Designing a minibinder for a Devosia plasmid stabilization protein

The target is a plasmid stabilization protein from an unclassified Devosia, possibly a single domain of it.

Target sequence: MRLLWTDAALADLRRFYAFLAPVNRNAAKRSVAAIRAAVGKAIERPRIGERVEDVRGREVRKLYVDQFELRYEVTPDCIRVLRVWHMREER

Starting binder: MSEYEKLFEEFSKLSAKELLKLAEELEKEFKKNPKNKAKVVAKADAIAHAFLRLISKNGEYSQEAVDIQAELYLDLPKGLKKLVEYIRKNQ

Structure prediction before any mutation:
């Protein structure tokens, strides 16, 4: 099963790192590492996250890691990381 | 406009060969004088983003591309090396 990331998901990672690293670089690095590990778990067990309802014909799931919500889509042949949001961000 | 956004806009006009040269020069300069990590990360990130936009047709990126971006955050010397190698491999 392939792992894909959207441009939005990469931008989310960049924005988060740019925000936190000046304040606490080690915490920012730990969060990046935790997010990568959680994505690895989703590849091993695609349905580990809670299903997000009302997404037309798409299997979208959410998984909480550290202070973040990881949103990803499951298809027959890939896991697609859609967004990485801080839990207190408005969406 | 942020420094990152200015760099990305400028680098998006460049060819793969030109982006490779920028990445190689950045790696060489950082090895010689490992200062200003935040600025080096921002520039490397913009180079990577511009290159990924050149090679992506659907705005979606492989795990290898994401690993490079994450490595820039986690281990800058290693991330710079991976970035150069990635551009060489995929141009």
């Amino acid at each position: 099963m392939r792992l894909l990331w959207t441009d939005a998901a990469l931008a989310d990672l960049r924005r988060f790192y740019a925000f936190l690293a000046p304040v606490n670089r080690n915490a920012a690095k730990r969060s990046v590492a935790a997010i990568r590990a959680a994505v690895g778990k989703a590849i091993e067990r695609p349905r580990i996250g809670e299903r997000v309802e009302d997404v037309r014909g798409r299997e979208v799931r959410k998984l909480y890691v550290d202070q973040f919500e990881l949103r990803y889509e499951v298809t027959p042949d890939c896991i697609r990381v859609l967004r990485v949001w801080h839990m207190r961000e408005e969406r | 406009m942020s420094e990152y956004e200015k760099l990305f806009e400028e680098f998006s006009k460049l060819s793969a060969k030109e982006l490779l040269k920028l990445a190689e020069e950045l790696e060489k300069e950082f090895k010689k004088n490992p200062k200003n990590k935040a600025k080096v990360v921002a520039k490397a990130d913009a180079i990577a983003h511009a290159f990924l936009r050149l090679i992506s047709k659907n705005g979606e990126y492989s795990q290898e591309a994401v690993d490079i971006q994450a490595e820039l955050y986690l281990d800058l010397p290693k991330g710079l090396k991976k970035l150069v190698e990635y551009i060489r491999k995929n141009q």

All structures and effects described here come from computer prediction, not from measurement.

1. Problem: What does Glu71Tyr, in the binder's fourth helix, do to the starting design? Solution: Predicted affinity stays about level. Neither glutamate nor tyrosine makes lasting contact with the target, which probably explains why trading a charge for a ring matters so little. The starting design remains the baseline.

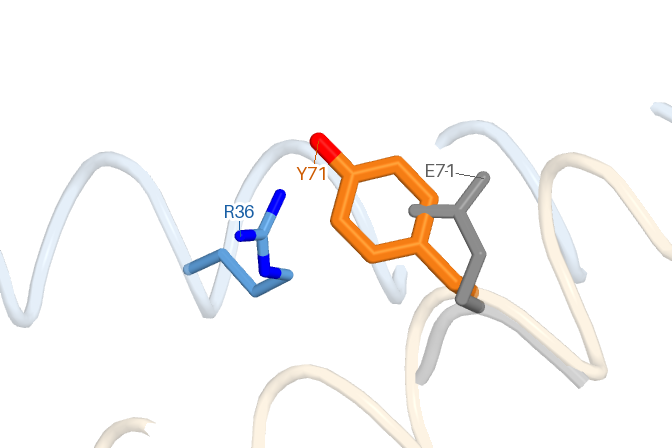
Glu71Tyr near target Arg36, with the old side chain gray, the new one orange and target residues blue, as in all close-ups. In every panel, a dashed line is a polar contact in that particular model; only those that persist from model to model count as bonds in the text.

2. Problem: How does His49Glu/Gln69Tyr/Leu74Trp, in the third and fourth helices, compare with the baseline? Solution: It is predicted to impair binding. Binder position 49 trades a hydrogen bond to target Asp7 for a salt bridge to Arg14, while binder Tyr4 loses its hydrogen bond to that arginine. The new Tyr69 rests against target Leu10, and Trp74 against Arg25 and Lys29. These gains apparently fail to offset the rearrangement, and the swaps are dropped.

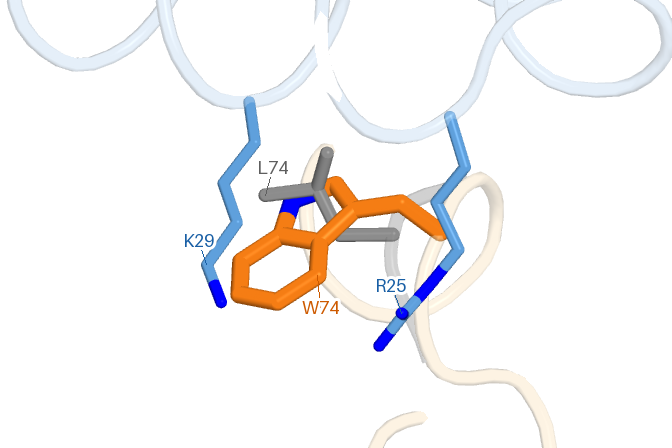
Leu74Trp with target Arg25 and Lys29, the old binder overlaid on the new pose.

3. Problem: What follows from Tyr4Trp/Tyr61Gln/Gln63Lys? Solution: Predicted affinity falls sharply, and no reliable pose emerges. In the baseline, the binder's loop residue Tyr61 lies against target Thr6, Asp7 and Leu10 and forms a backbone hydrogen bond with Trp5. Binder Gln63 also hydrogen-bonds to Trp5, and Tyr4 to Arg14. Disturbing these anchors together may be too much, but no single swap can be blamed.

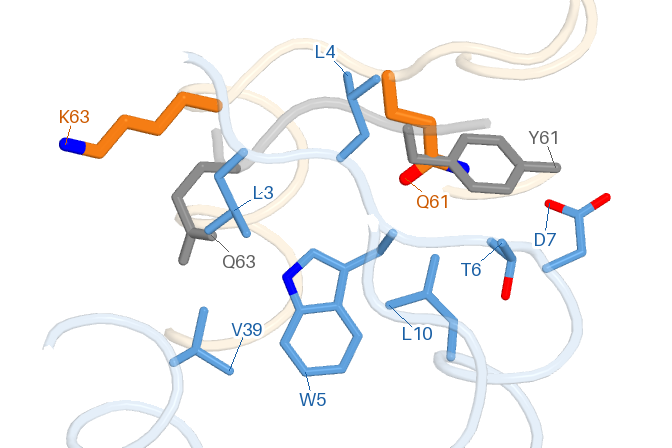
Tyr61Gln and Gln63Lys with the target's Leu3 to Asp7 segment, Leu10 and Val39.

4. Problem: What is the effect of Tyr4Leu, in the first helix? Solution: Predicted binding is essentially unchanged. The tyrosine lies against target Arg14 and hydrogen-bonds to it, whereas leucine keeps no consistent contact. This suggests that the tyrosine's interactions bring little net benefit. The baseline stands.

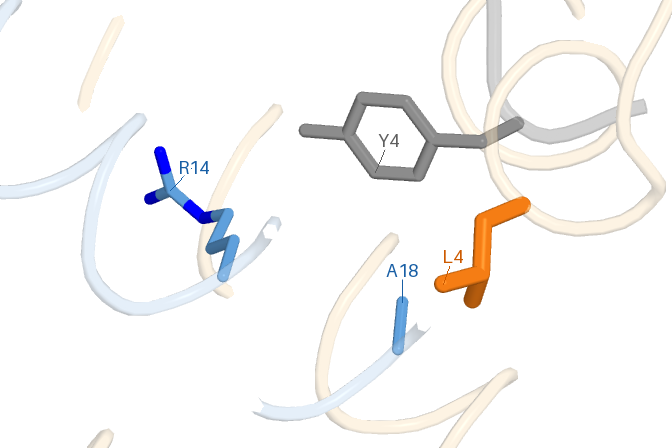
Tyr4Leu with target Arg14 and Ala18.

5. Problem: How does Tyr4Asp/His49Trp/Glu60Met fare? Solution: Predicted affinity hardly moves. Binder Asp4 leaves target Arg14 and only grazes Ala18. Trp49 gives up the hydrogen bond to target Asp7 but covers Leu10, Ala11 and Arg14, while binder Arg53 pairs with Asp7. Met60 loses the salt bridge to target Arg80 but spreads over Leu4, Trp5 and Thr6. Added packing may balance the lost polar bonds, and nothing is carried forward.

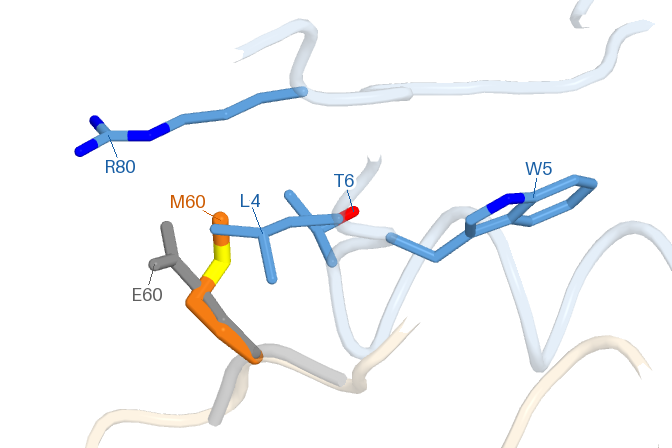
Glu60Met with target Leu4, Trp5, Thr6 and Arg80.

6. Problem: What happens with Tyr4Phe? Solution: Predicted affinity rises substantially. The ring still lies against target Arg14, but the hydroxyl and its hydrogen bond are gone. Binder His49 now hydrogen-bonds to Arg14, Arg53 forms a salt bridge with target Asp7, and Glu60 reaches target Leu4, though the fourth helix loses some contacts. Aromatic faces suit arginine's flat charged group, so phenylalanine plausibly preserves that fit while freeing Arg14 for another partner. This design becomes the baseline.

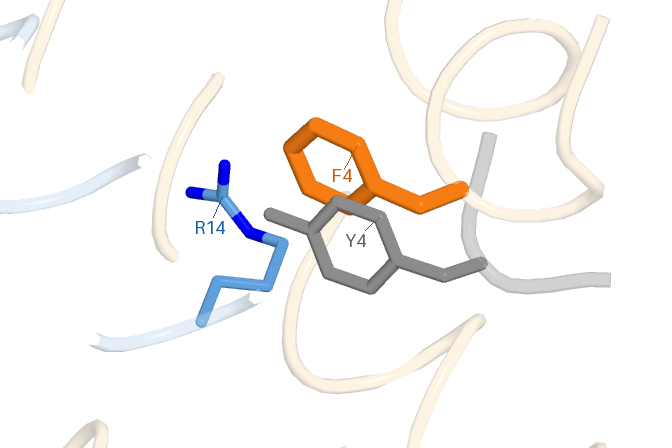
Tyr4Phe with target Arg14.

7. Problem: What does His49Met do in the third helix? Solution: This swap is predicted to impair binding severely. Methionine keeps the contact with target Leu10 but loses histidine's hydrogen bond to Arg14, and binder Gln69 loses its bond to the Leu10 backbone. The histidine's bond probably helps seat this baseline. It is not a universal requirement, since design 5 tolerates tryptophan here in a different setting. His49 stays.

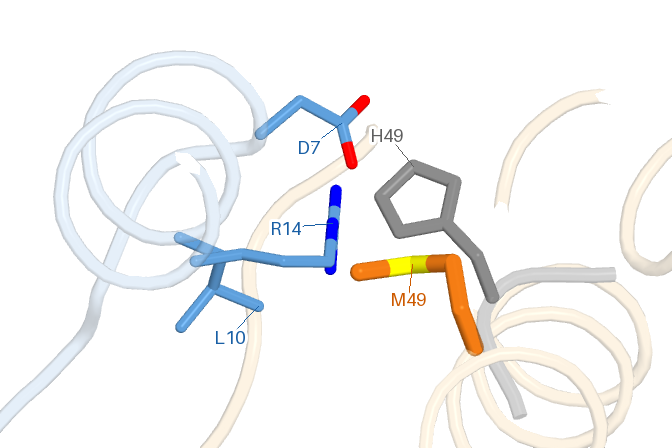
His49Met with target Asp7, Leu10 and Arg14.

8. Problem: Where does Glu60Met/Gln63Glu/Leu74Val leave the binder? Solution: Predicted affinity decreases. Met60 forfeits the salt bridge to target Arg80, while Glu63 keeps the hydrogen bond to target Trp5 and adds a salt bridge to Arg36. The shorter Val74 no longer reaches target Ala28 or Val32, and binder Val66 slips off Leu10. Thinner nonpolar packing may contribute, although the swaps cannot be judged separately. The baseline is retained.

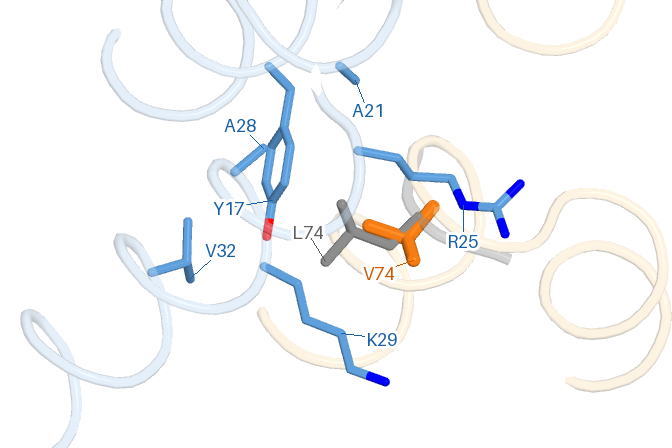
Leu74Val with target Tyr17, Ala21, Arg25, Ala28, Lys29 and Val32.

9. Problem: What comes of Tyr61Phe/Ser62Phe/Tyr73Pro? Solution: There is a large fall in predicted affinity. Phe61 keeps the backbone bond to target Trp5 but loses the hydrogen bond to Asp7, and Phe62 gains contact with target Leu4. Pro73 only skims target Tyr17, on which the tyrosine rests, and proline may also distort the fourth helix. Binder Asp45 and His49 both lose their polar bonds to target Arg14. The swaps are discarded.

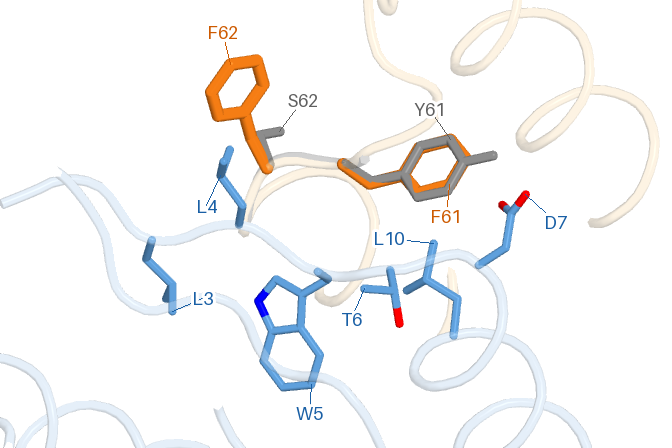
Tyr61Phe and Ser62Phe with the target's Leu3 to Asp7 segment and Leu10.

10. Problem: How does the binder respond to Arg53Phe/Val66Ser/Leu74Phe? Solution: Predicted affinity decreases steeply, and the binder shifts on the target. Phe53 cannot replace the salt bridge to target Asp7, and the small, polar Ser66 touches Trp5 but not Leu10. Phe74 leaves target Ala28 and Lys29 for a patch comprising Trp5, Val32, Ile35 and Arg36. The new placement also costs binder His49 its bond to Arg14, and seems a poorer fit overall. The baseline holds.

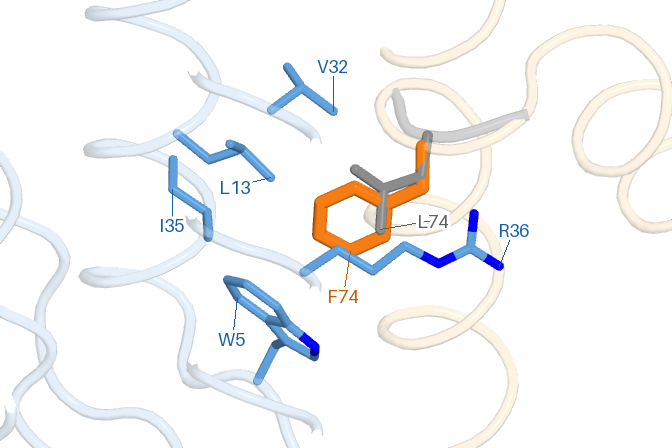
Leu74Phe with target Trp5, Leu13, Val32, Ile35 and Arg36, the old binder overlaid on the new pose.

11. Problem: What is the result of Phe4Leu/Ser62Asp/Val66Leu? Solution: The combination is predicted to impair binding. Leu4 still touches target Arg14, but without an aromatic face, and Asp62 stays peripheral like the serine it replaces. Leu66, although larger than valine, keeps target Trp5 and loses Leu10, hinting that shape matters more than size there. Designs 4 and 6 suggest that losing the phenylalanine accounts for some of the decline. No swap is kept.

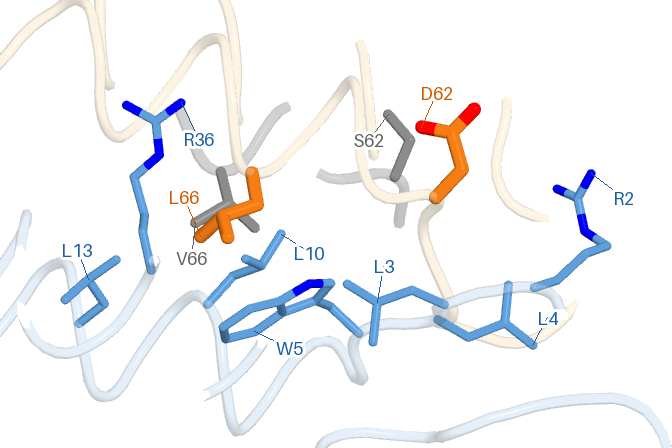
Val66Leu and Ser62Asp with target Arg2 to Trp5, Leu10, Leu13 and Arg36.

12. Problem: What does Phe4Met/Tyr61Leu/Ala70Arg bring? Solution: Predicted affinity falls a long way, with no dependable placement of the binder. The swaps remove both the ring against target Arg14 and the ring against Thr6, Asp7 and Leu10. They also put a long, charged side chain where the small Ala70 meets target Tyr17 and Val32. Any of these could be responsible, and the baseline is unchanged.

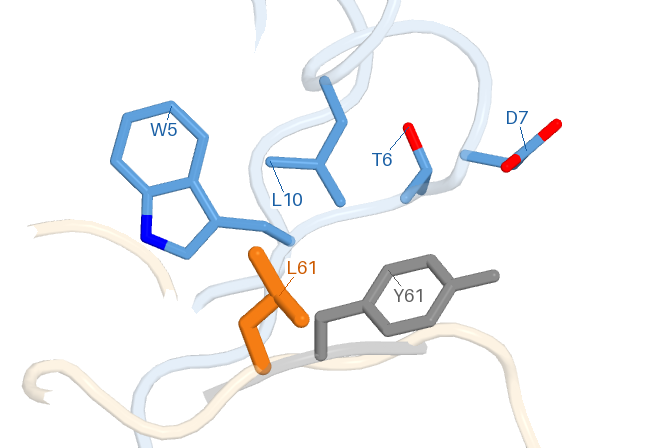
Tyr61Leu with target Trp5, Thr6, Asp7 and Leu10, the variant overlaid on the earlier pose.

13. Problem: How does Glu60Lys/Val66Glu/Leu74Asn turn out? Solution: It is predicted to impair binding greatly, and the pose becomes uncertain. Lys60 puts a positive charge where glutamate pairs with target Arg80. Glu66 brings a charge to the nonpolar contact with target Trp5 and Leu10, and Asn74 replaces the leucine that lies on Ala28, Lys29 and Val32. Charge repulsion and burial of polar groups are likely causes. All three swaps are set aside.

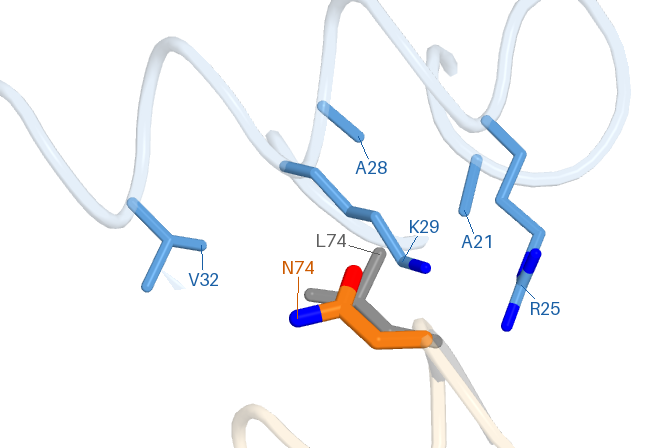
Leu74Asn with target Ala21, Arg25, Ala28, Lys29 and Val32, the variant overlaid on the earlier pose.

14. Problem: What changes with Asp45His/Leu52Gln/Gly59Ser? Solution: Predicted affinity decreases. His45 only brushes target Arg14, where aspartate forms a salt bridge, and loop residue Ser59 loses glycine's backbone hydrogen bond to target Asp7. Binder position 52 has only marginal contact with Leu10 either way. The lost polar bonds offer a reasonable explanation, and the baseline stays.

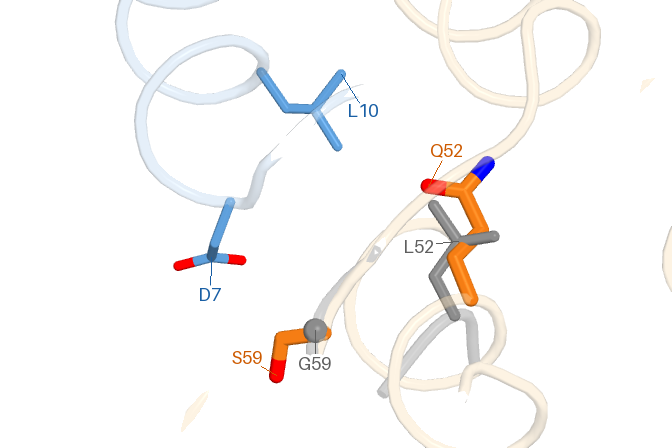
Gly59Ser and Leu52Gln with target Asp7 and Leu10.

15. Problem: What does Gly59Lys do in the loop? Solution: Predicted affinity falls. The backbone hydrogen bond to target Asp7 survives, but the lysine forms no salt bridge with it. Binder Glu60 loses contact with target Leu4, Gln63 no longer packs against Trp5, and contacts along the fourth helix rearrange. Glycine's flexibility may suit this loop, though the contacts give no clear cause. The baseline keeps Gly59.

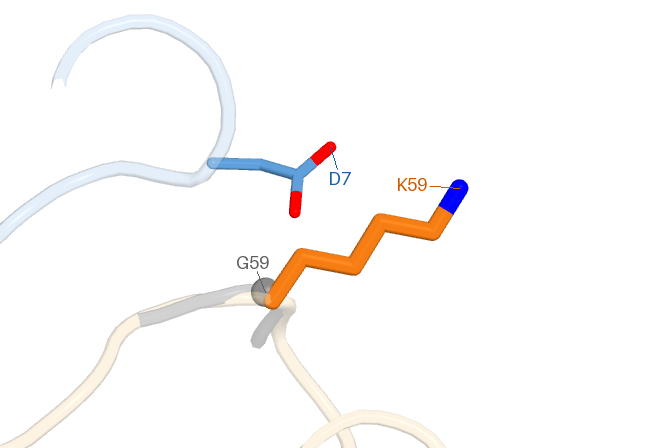
Gly59Lys with target Asp7.

16. Problem: How does Gly59Lys/Tyr73His/Lys78Gly compare with the baseline? Solution: It is predicted to improve binding. Lys59 loses the backbone bond to target Asp7, the smaller His73 keeps target Tyr17 but leaves Ala18, and position 78, in the fifth helix, stays clear of the target. These contacts do not explain the gain. Since Gly59Lys alone lowers predicted affinity, the benefit presumably involves one or both of its companions. All three swaps enter the baseline.

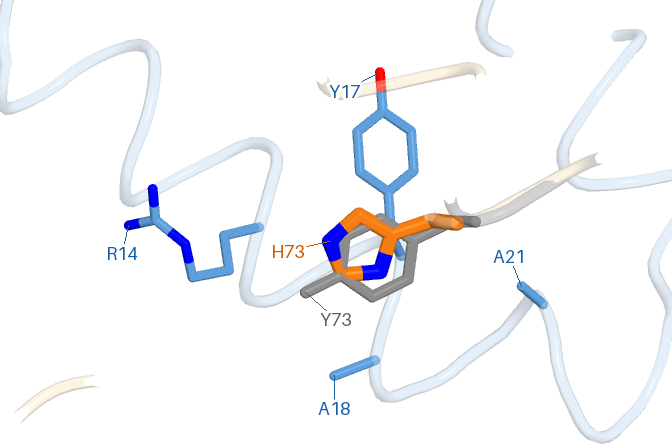
Tyr73His with target Arg14, Tyr17, Ala18 and Ala21.

Design 16 is the best overall. It carries Tyr4Phe/Gly59Lys/Tyr73His/Lys78Gly, its interface is modelled with confidence, and its predicted affinity is far above that of the starting design.

Final binder: MSEFEKLFEEFSKLSAKELLKLAEELEKEFKKNPKNKAKVVAKADAIAHAFLRLISKNKEYSQEAVDIQAELHLDLPGGLKKLVEYIRKNQ

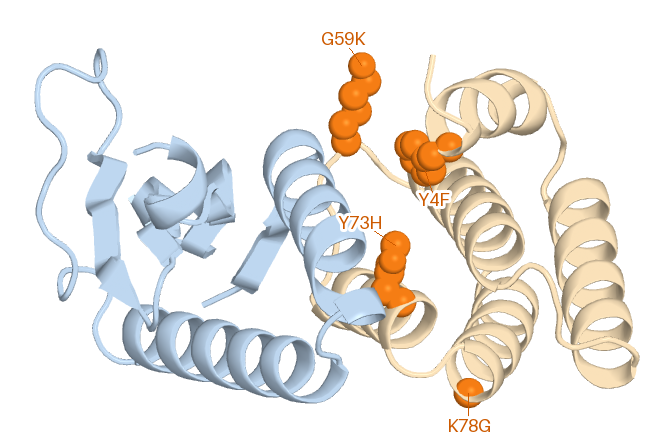
The final complex, with the target pale blue, the binder pale orange and side chains that differ from the start as orange spheres.

The predictions favor a binder that meets target Arg14 with a plain aromatic ring at position 4 and an acid at 45. They favor histidine at 49, which hydrogen-bonds to Arg14 or Asp7 depending on the design, and arginine at 53 to pair with Asp7. Single swaps support Phe4 and His49 directly, while most other preferences are inferred from combinations.

Along the target's first strand, the favored binder residues are Tyr61, with its backbone bond to Trp5 and hydrogen bond to Asp7, and a hydrogen-bonding side chain such as glutamine at 63. Nearby, binder Glu60 pairs with target Arg80. The fourth helix supplies a compact valine at 66 against target Trp5 and Leu10, an acid at 67 for Arg36, and leucine at 74 against Ala28 and Lys29. Binder Gln69, the small Ala70 and a ring at 73 gather around target Tyr17.

The predictions argue against methionine at 49 and against lysine at 59 on its own. Less directly, they discourage replacing Tyr61, a positive charge at 60, polar side chains at 66 or 74, arginine at 70 and proline at 73.